Designing a helical minibinder against SdpR

The site on the bacterial transcriptional repressor SdpR poses a problem of mixed chemistry. Its helices present leucines, valines and aromatic rings among charged and polar side chains, so a binder has to cover greasy surface without stranding a charge or burying an unpaired polar group. All the structures and binding effects here are computed predictions, not measurements.

The target sequence: MAMKSANPTYDVYTAIADPTRRALLLRLSHEGERNVSELLEPFSISQPAVSKHLRILREAGLVRSRKKGRVRLYAVEASKLQEVHDWVSHFEKYWDDKLGALGEYLDKQKNSKRKT

The starting binder: SMSEREEIFIWLKLGRPAARRAMSYIEEDEEDAEEARRRLREALKDDPPAADFALIFLNQMIAERRRRRDEEDDQ

In silico complex, binder last:
């Protein structure tokens, strides 16, 4: 039903500009599905505020939710992140040297790890 | 602001390629995944929001690989 937009990142920029929303995304990406109560502890804000952040993320397409019994679980929406990355990648190629250096760093660490 | 928007472009621009590179070192088990997360954070320590997005992408790639392996084993 949604029309294909010229800029798929439009709502995403607003959603990820907030450091709390970025922290929520990071936590969900690492821990998997969580409900609002489980996400509350690291933040010094109210449960209604966390719920509002999750709604903003969901409306931007960055999280999905589903009911499991009496609770609602939230998870990161991977396909939206891929769309956003593809759009952003269109505009920038200045980072090739930085990506190369990062790759060399990771290669050093992998070699020490492979034998375990 | 415009500065904030430019920073967001940088975070997204670095995050997924960095995660793809780190994902290539996760071949054998979940210990590889945790070490990859730790090293990715260290490699991007000078730009914490970029590290955050790199980790978000990496975690999704790990989860997707795990889902695909589970489906292949069922076939």
């Amino acid at each position: 039903m949604a029309m294909k937009s010229a800029n798929p990142t439009y709502d995403v920029y607003t959603a990820i500009a907030d450091p709390t929303r970025r922290a929520l995304l990071l936590r969900l990406s690492h821990e998997g599905e969580r409900n609002v109560s489980e996400l509350l502890e690291p933040f010094s804000i109210s449960q209604p505020a966390v719920s509002k952040h999750l709604r903003i993320l969901r409306e931007a397409g960055l999280v999905r939710s589903r009911k499991k019994g009496r609770v609602r679980l939230y998870a990161v929406e991977a396909s939206k992140l891929q769309e956003v990355h593809d759009w952003v990648s269109h505009f920038e190629k200045y980072w090739d040297d930085k990506l190369g250096a990062l790759g060399e760093y990771l290669d050093k660490q992998k070699n020490s790890k492979r034998k375990t | 602001s415009m500065s904030e928007r430019e920073e967001i472009f940088i975070w997204l621009k670095l995050g997924r390629p960095a995660a793809r590179r780190a994902m290539s070192y996760i071949e054998e088990d979940e210990e590889d995944a945790e070490e990859a997360r730790r090293r990715l954070r260290e490699a991007l320590k000078d730009d914490p929001p970029a590290a955050d997005f790199a980790l978000i992408f990496l975690n999704q790639m790990i989860a997707e690989r795990r889902r695909r392996r589970d489906e292949e084993d069922d076939q």

The binder has three helices. Helix 1 runs past target Y13, I16, V88 and W95, helix 2 reaches target H30, and helix 3 lies against target R22, L25 and L26. Each variant is built on the best design so far, the reference, and compared with it. Mutations always refer to the binder.

When R21I/E31K is modeled, the complex is about as stable as before. On helix 1, R21 pairs with target D107 and hydrogen-bonds to the G103 backbone, whereas isoleucine packs against target L99 and L106, perhaps an even trade of polar for nonpolar contact. Position 31 on helix 2 has no steady partner either way. The starting design remains the reference.

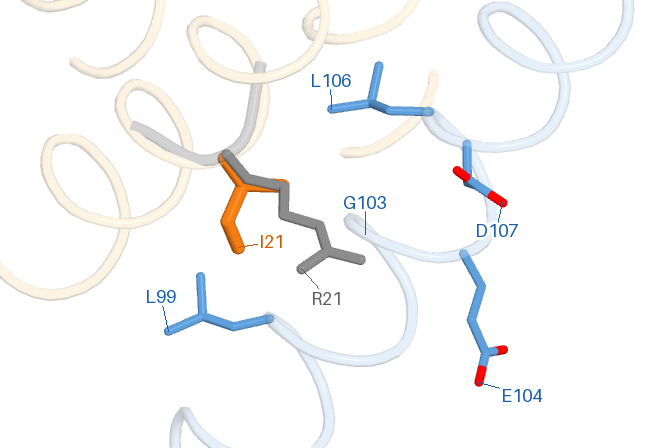
R21I near target L99, G103, L106 and D107, with the old side chain gray, the new one orange and target residues blue. Only one of the repeated predictions is pictured each time, with dashes for its possible hydrogen bonds; some don't hold up in repeat predictions, and the text doesn't count them.

Swap in W11A/A22Y and the design becomes a much stronger predicted binder, and the new reference. Both sit on helix 1. Alanine gives up the tryptophan's contact with target R22, while tyrosine packs on target L106, which the old alanine only grazed. Binder D52 now meets target R22, and binder L14 reaches target L102. Removing the bulky indole may let the helices settle differently, but the two mutations cannot be credited separately.

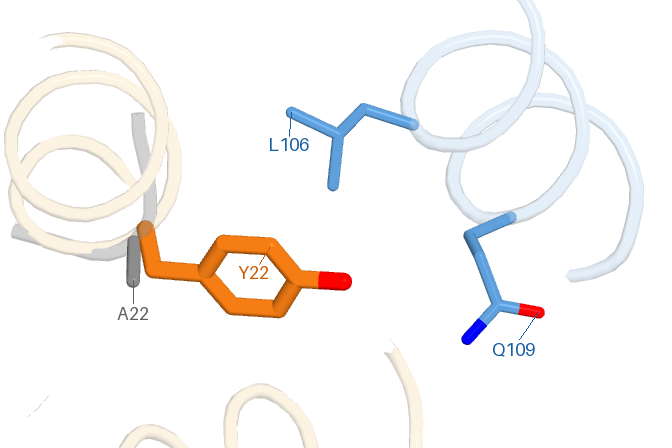
A22Y near target L106 and Q109, with the old binder laid onto the new pose.

With K13V in place, the binder is predicted to fall far short of the reference. K13, on helix 1, lies along target H85, V88, S89 and L99. The valine variant has no reliable docked position, so there are no new contacts to interpret. In this setting the long side chain may help seat the helix, and lysine stays.

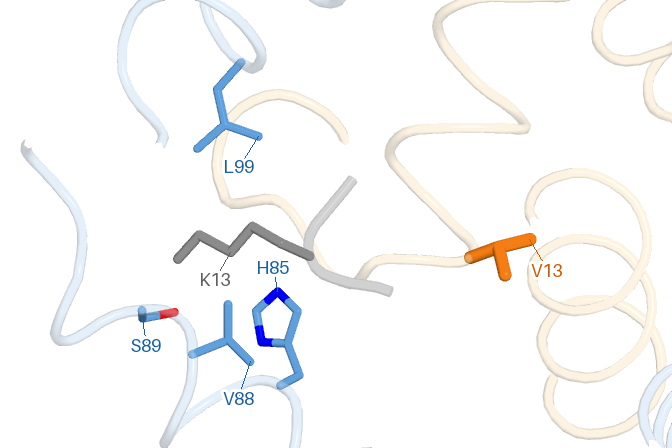
K13V laid onto the earlier design's pose, near target H85, V88, S89 and L99.

Relative to the reference, F9Q makes the modeled interaction stronger, and it is carried forward. Glutamine keeps the phenylalanine's contacts with target Y13 and V88 but loses T9. Nearby on helix 1, binder L12 trades target V84 for Y13 and I16, and binder E4 reaches target A17. A slimmer, flexible side chain may let this end of the helix fit more closely.

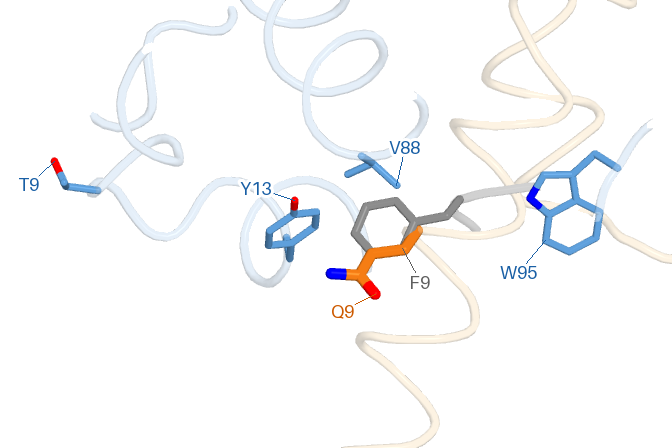
F9Q among target T9, Y13, V88 and W95.

In a word, the prediction for K13R/R37K is worse, and by a wide margin. Arginine at 13 keeps target V88 but loses W95. On helix 2, lysine retains R37's hydrogen bond to target H30 but not its packing, and binder E34 loses its own bond to that histidine. Both mutations preserve charge, which suggests that shape matters at one or both sites. Neither is kept.

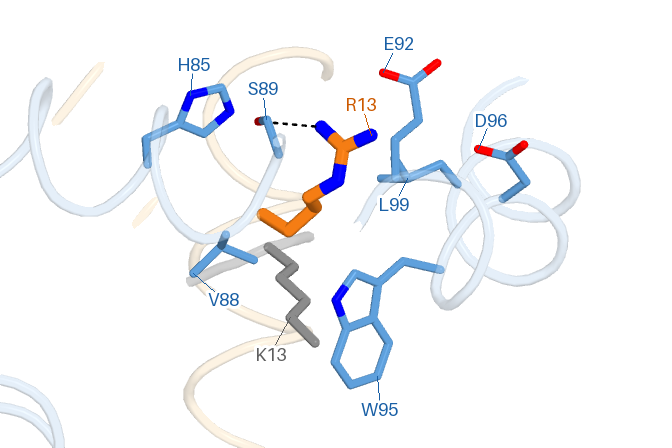
K13R near target V88, E92, W95 and L99.

When R37H/P49A is modeled, the complex is greatly destabilized, and the pair is dropped. Histidine leaves target H30 and only brushes L26, and binder E34 again loses its hydrogen bond. On helix 3, alanine scarcely reaches target R22, against which the proline packed. The disrupted H30 contacts are a plausible common thread with the previous variant, though neither isolates position 37.

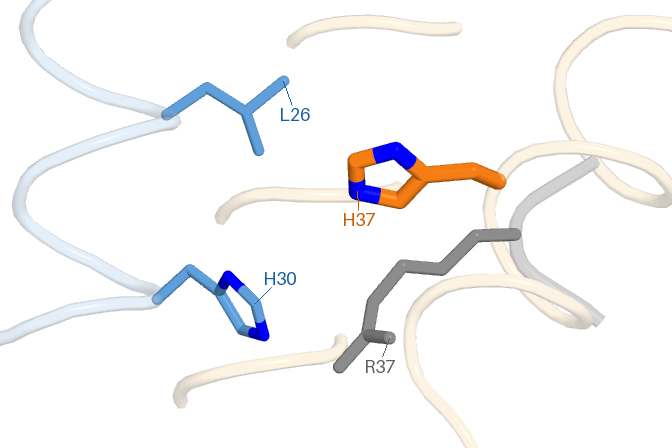
R37H beside target L26 and H30.

Swap in Y25R/F53L and predicted binding is much like that of the reference, which stands. Position 25 on helix 1 has no steady contact as either residue. On helix 3, leucine holds target I16 but loses the phenylalanine's contact with R22, while binder Q60 picks up target V76. A smaller hydrophobe seems tolerable here.

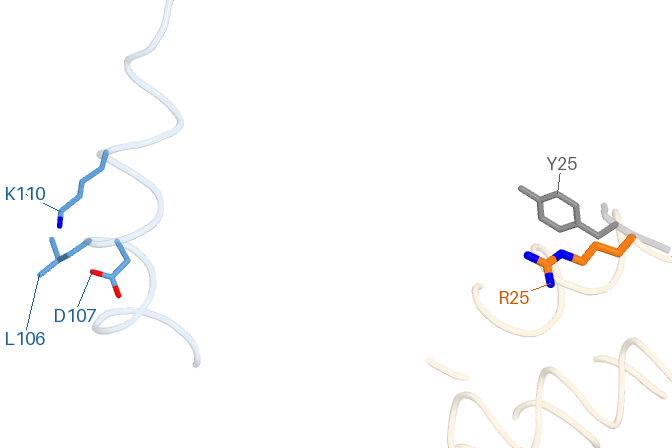
Y25R near target L106, D107 and K110.

With Y22M/I56M in place, the binder appears to underperform badly in the model, so both are discarded. Methionine at 22 packs on target L106, where the tyrosine has no steady contact in the current reference. At 56 on helix 3, methionine keeps target L25 and L26 and adds R22. These contacts do not explain the loss, although replacing a rigid, branched isoleucine with a flexible chain could carry a cost.

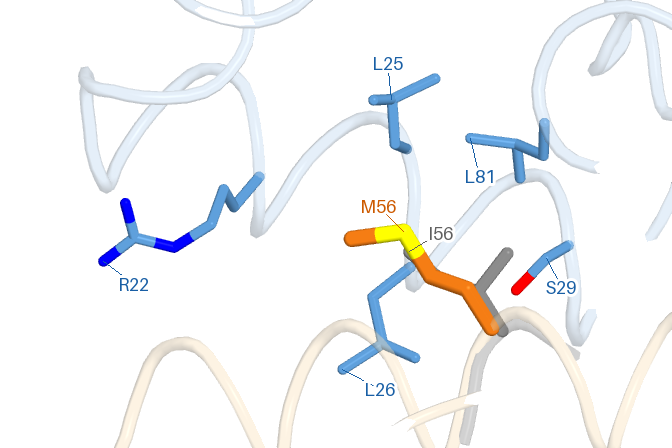
I56M among target R22, L25, L26, S29 and L81.

Relative to the reference, D32E/R39H weakens the predicted interaction and is not kept. Both are on helix 2, where position 32 stays clear of the target. R39 only grazes target K113, whereas histidine packs on L102 and Y105. The binder shifts, and its R5 gains a salt bridge to target D11, but the new placement is presumably a poorer fit overall.

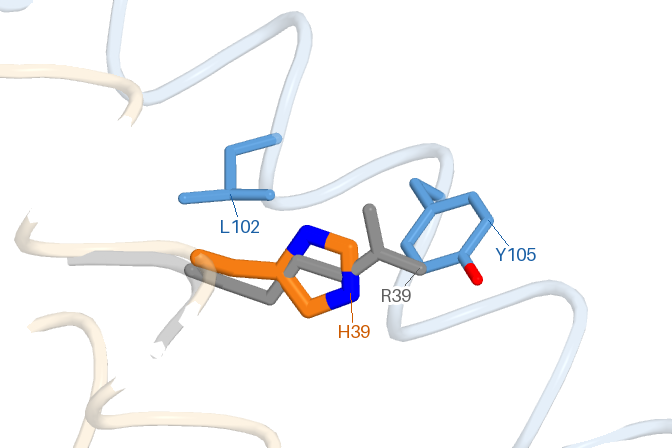
R39H near target L102 and Y105, with the old binder laid onto the new pose.

The computed verdict on E4T/Y22F is worse, so the reference holds. Near the start of helix 1, threonine loses the glutamate's contact with target A17. Phenylalanine at 22 packs on target L106, as methionine did, so reaching that leucine is evidently no guarantee of improvement.

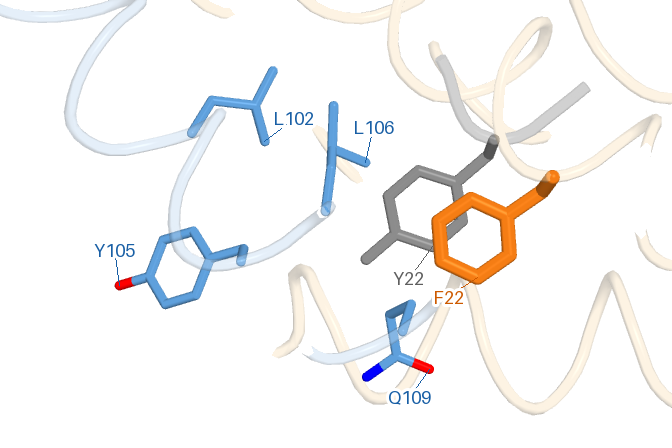
Y22F near target L102, Y105, L106 and Q109.

When P17K/R21K is modeled, the complex is stabilized, and this becomes the reference. P17 only skims target H85, while lysine packs on L99. K21 lightly touches target L106 and D107, where the arginine by now has no steady contact. Binder Q9, L12 and K13 gain target W87, V84 and L99, respectively. Removing a proline from within helix 1 restores a backbone hydrogen-bond donor and may improve its geometry, though that mutation is not tested alone.

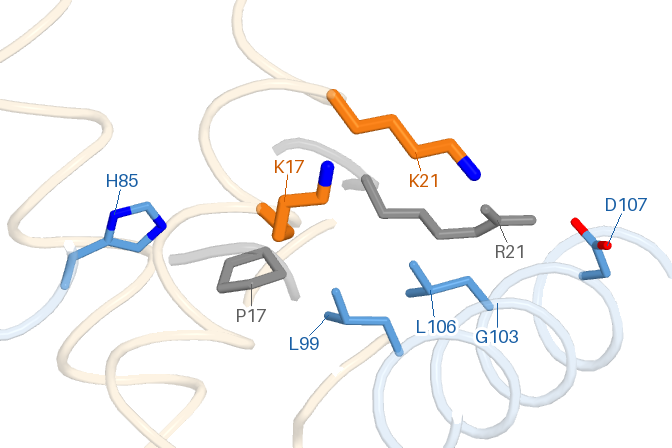
P17K and R21K near target H85, L99, L106 and D107.

Swap in L14Y/F53L and the design ends up a weaker predicted binder, which is set aside. On helix 1, tyrosine keeps the leucine's contacts with target L99 and L102 and adds L106, but binder Q9 loses target W95 and binder K17 loses target L99. Leucine at 53 again gives up target R22. Since F53L was tolerated earlier, the tyrosine or the combination may be responsible.

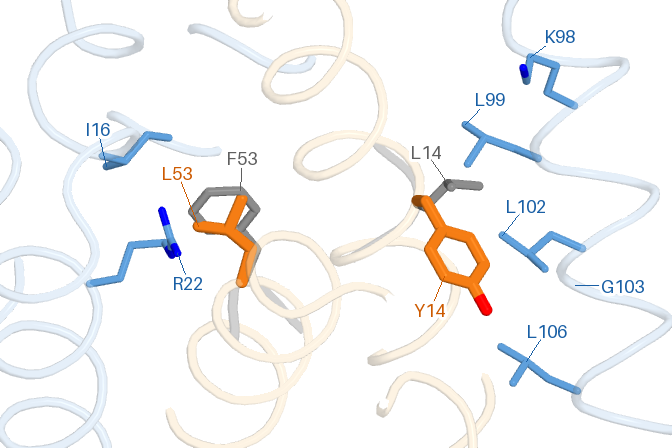
L14Y and F53L with target I16, R22, L99, L102 and L106.

With E4K/K13V in place, the binder is predicted to outbind the reference, and replaces it. K4 has no steady contact, where glutamate grazed target A17. Valine at 13 keeps target V88 and W95, loses L99, and adds F91 and E92, a largely nonpolar setting that suits it. Binder K17 moves from target L99 to E92, and binder R16 gains target V88. The same K13V did very poorly before, so its effect seems to depend on context. Lysine at 17 may now supply the charge this region needs, but F9Q, R21K and E4K also distinguish the two cases.

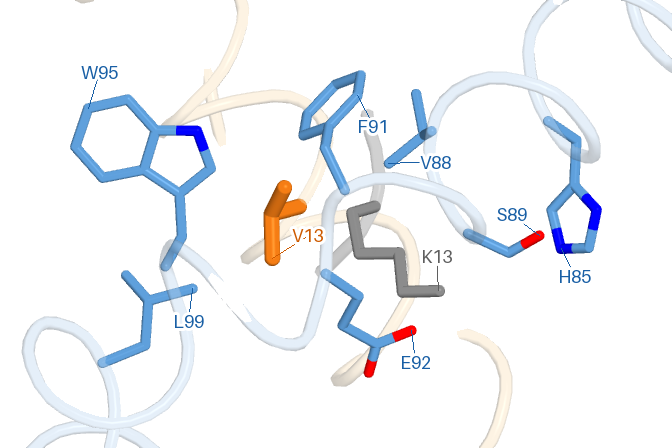
K13V among target V88, F91, E92, W95 and L99.

Relative to the reference, I8V/D47R makes the predicted interaction neither stronger nor weaker, and is not adopted. Valine on helix 1 retains the isoleucine's contacts with target Y13, I16 and A17, so the extra carbon seems dispensable. Position 47, in a loop, has no steady contact with either charge.

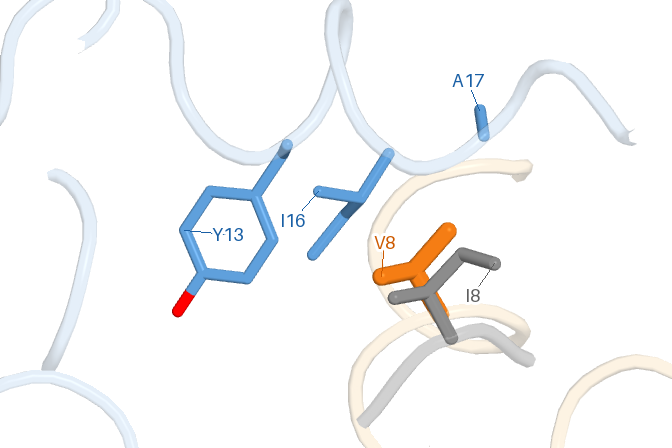
I8V against target Y13, I16 and A17.

For Y22F/F53H, the prediction comes down to much worse, and the reference stays. Phenylalanine at 22 loses the tyrosine's glancing contact with target K110. Histidine at 53 meets the same target I16 and R22 as phenylalanine. A polar ring may be a poor partner for that isoleucine, but Y22F has also appeared in another losing pair and may share the blame.

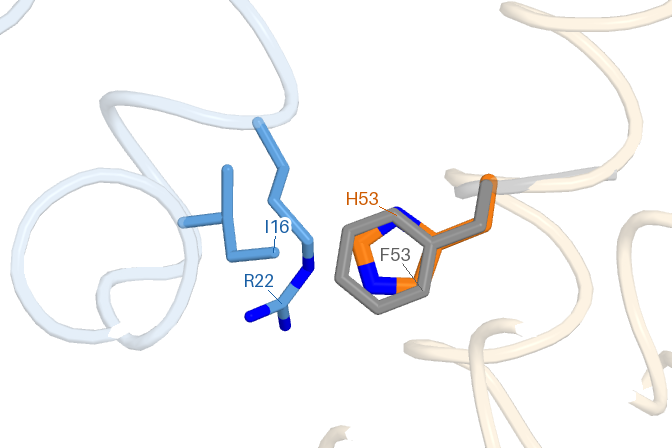
F53H beside target I16 and R22.

When L14Y/Y25R is modeled, the stability of the complex is essentially unaffected, and so is the reference. Tyrosine at 14 packs on target L99 in place of the leucine's L102, and position 25 again has no steady partner. Tyrosine can apparently be accommodated here, so its earlier setback probably depended on F53L or on the surrounding sequence.

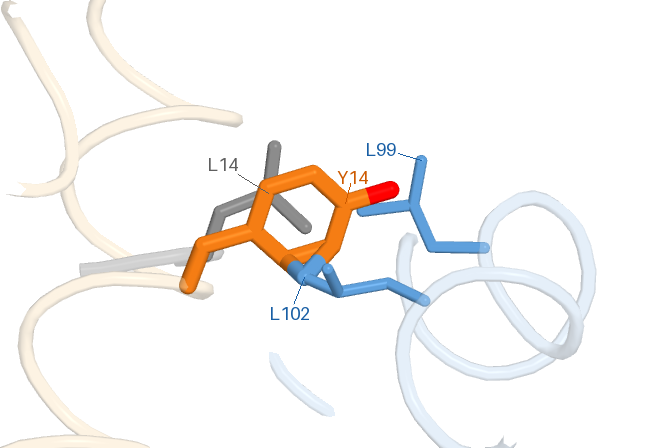
L14Y near target L99 and L102.

Swap in E35W/I56S and the design is expected to bind far more weakly, so it is dropped. On helix 2, tryptophan reaches target Q109, K110 and K113, where glutamate had no steady contact. Serine only skims the patch where I56 packed on target L25, L26 and L81. The binder shifts, breaking its K17 salt bridge to target E92 and its E34 bond to target H30. Leaving those leucines poorly covered is a likely cost, though the tryptophan could also drive the shift.

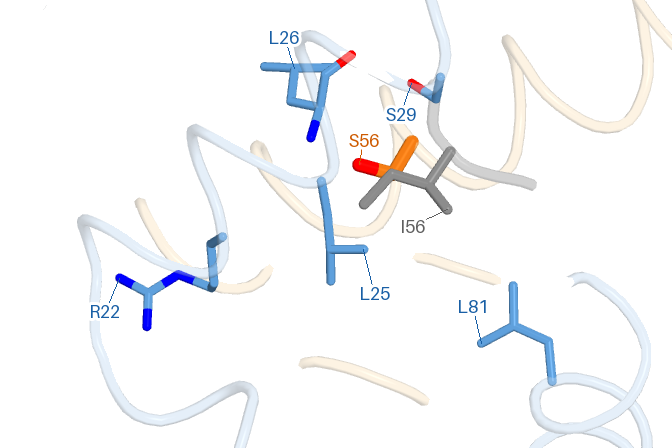
I56S among target R22, L25, L26, S29 and L81.

With L55F in place, the binder appears to bind far less well in the model, and leucine is retained. Either side chain packs on target L26 from helix 3. The losses are on helix 1, where binder Q9 no longer hydrogen-bonds to target Y13 and binder V13 leaves target F91 and E92. The larger ring may disturb the seating of the whole bundle.

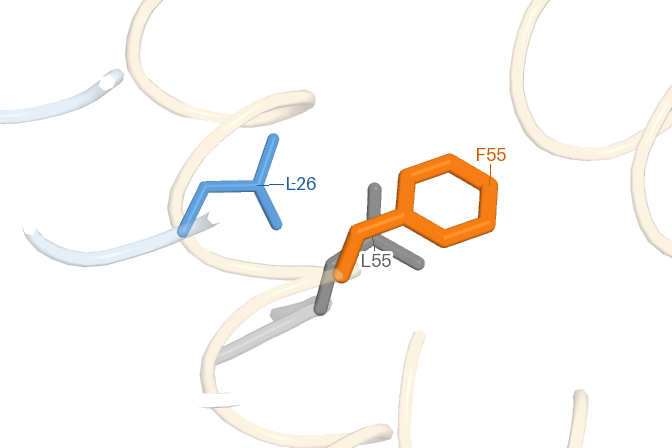
L55F against target L26.

Relative to the reference, K17R/E30D leaves the predicted interaction about the same, and is not adopted. K17 forms salt bridges with target E92 and D96, while arginine keeps only the one to E92. On helix 2, aspartate loses a faint contact with target H30, and binder E34 loses its bond there too. That bond alone is therefore unlikely to explain the earlier large losses.

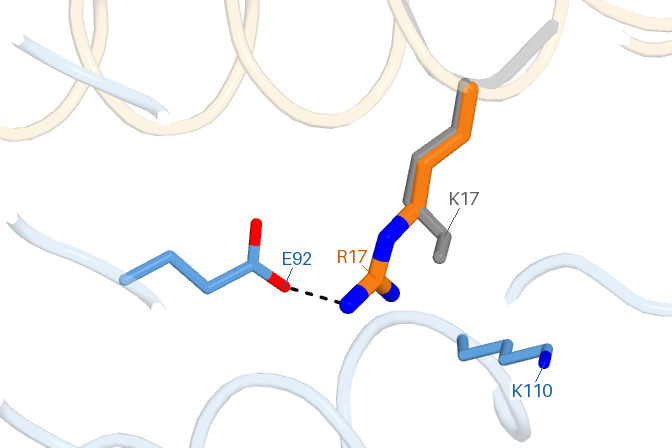
K17R near target E92 and K110, with the old binder laid onto the new pose.

The best design overall carries E4K/F9Q/W11A/K13V/P17K/R21K/A22Y. It is predicted to bind far better than the start, with a confidently modeled interface.

Its sequence: SMSKREEIQIALVLGRKAARKYMSYIEEDEEDAEEARRRLREALKDDPPAADFALIFLNQMIAERRRRRDEEDDQ

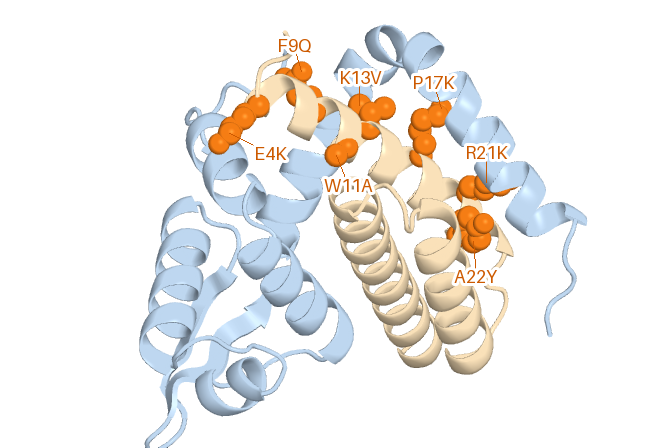
The whole final complex, with the target pale blue, the binder pale orange and side chains that differ from the start as orange spheres.

The predictions favor a compact nonpolar interface bordered by polar partners. On helix 1, that means isoleucine or valine at 8 against target Y13, I16 and A17, and glutamine at 9 hydrogen-bonding to target Y13. Valine at 13 fits among target V88, F91 and W95, but is favored only in the later sequence, where binder R16 and K17 pair with target E92 and K17 also reaches D96. Position 17 accepts lysine or arginine. Alanine at 11 and tyrosine at 22 are favored as a pair, although neither has a steady contact in the final complex.

On helix 2, the models favor keeping arginine at 37 against target H30. On helix 3, they favor phenylalanine at 53 over target I16 and R22, with leucine sometimes tolerated, leucine at 55 on target L26, and isoleucine at 56 among target L25, L26 and L81. The clearest thing to avoid is phenylalanine at 55. Histidine at 53, serine or methionine at 56, and replacements for binder Y22 or R37 are also suspect, though all were tested in pairs. Extra contacts toward target L102 through K113 do not reliably improve predicted binding.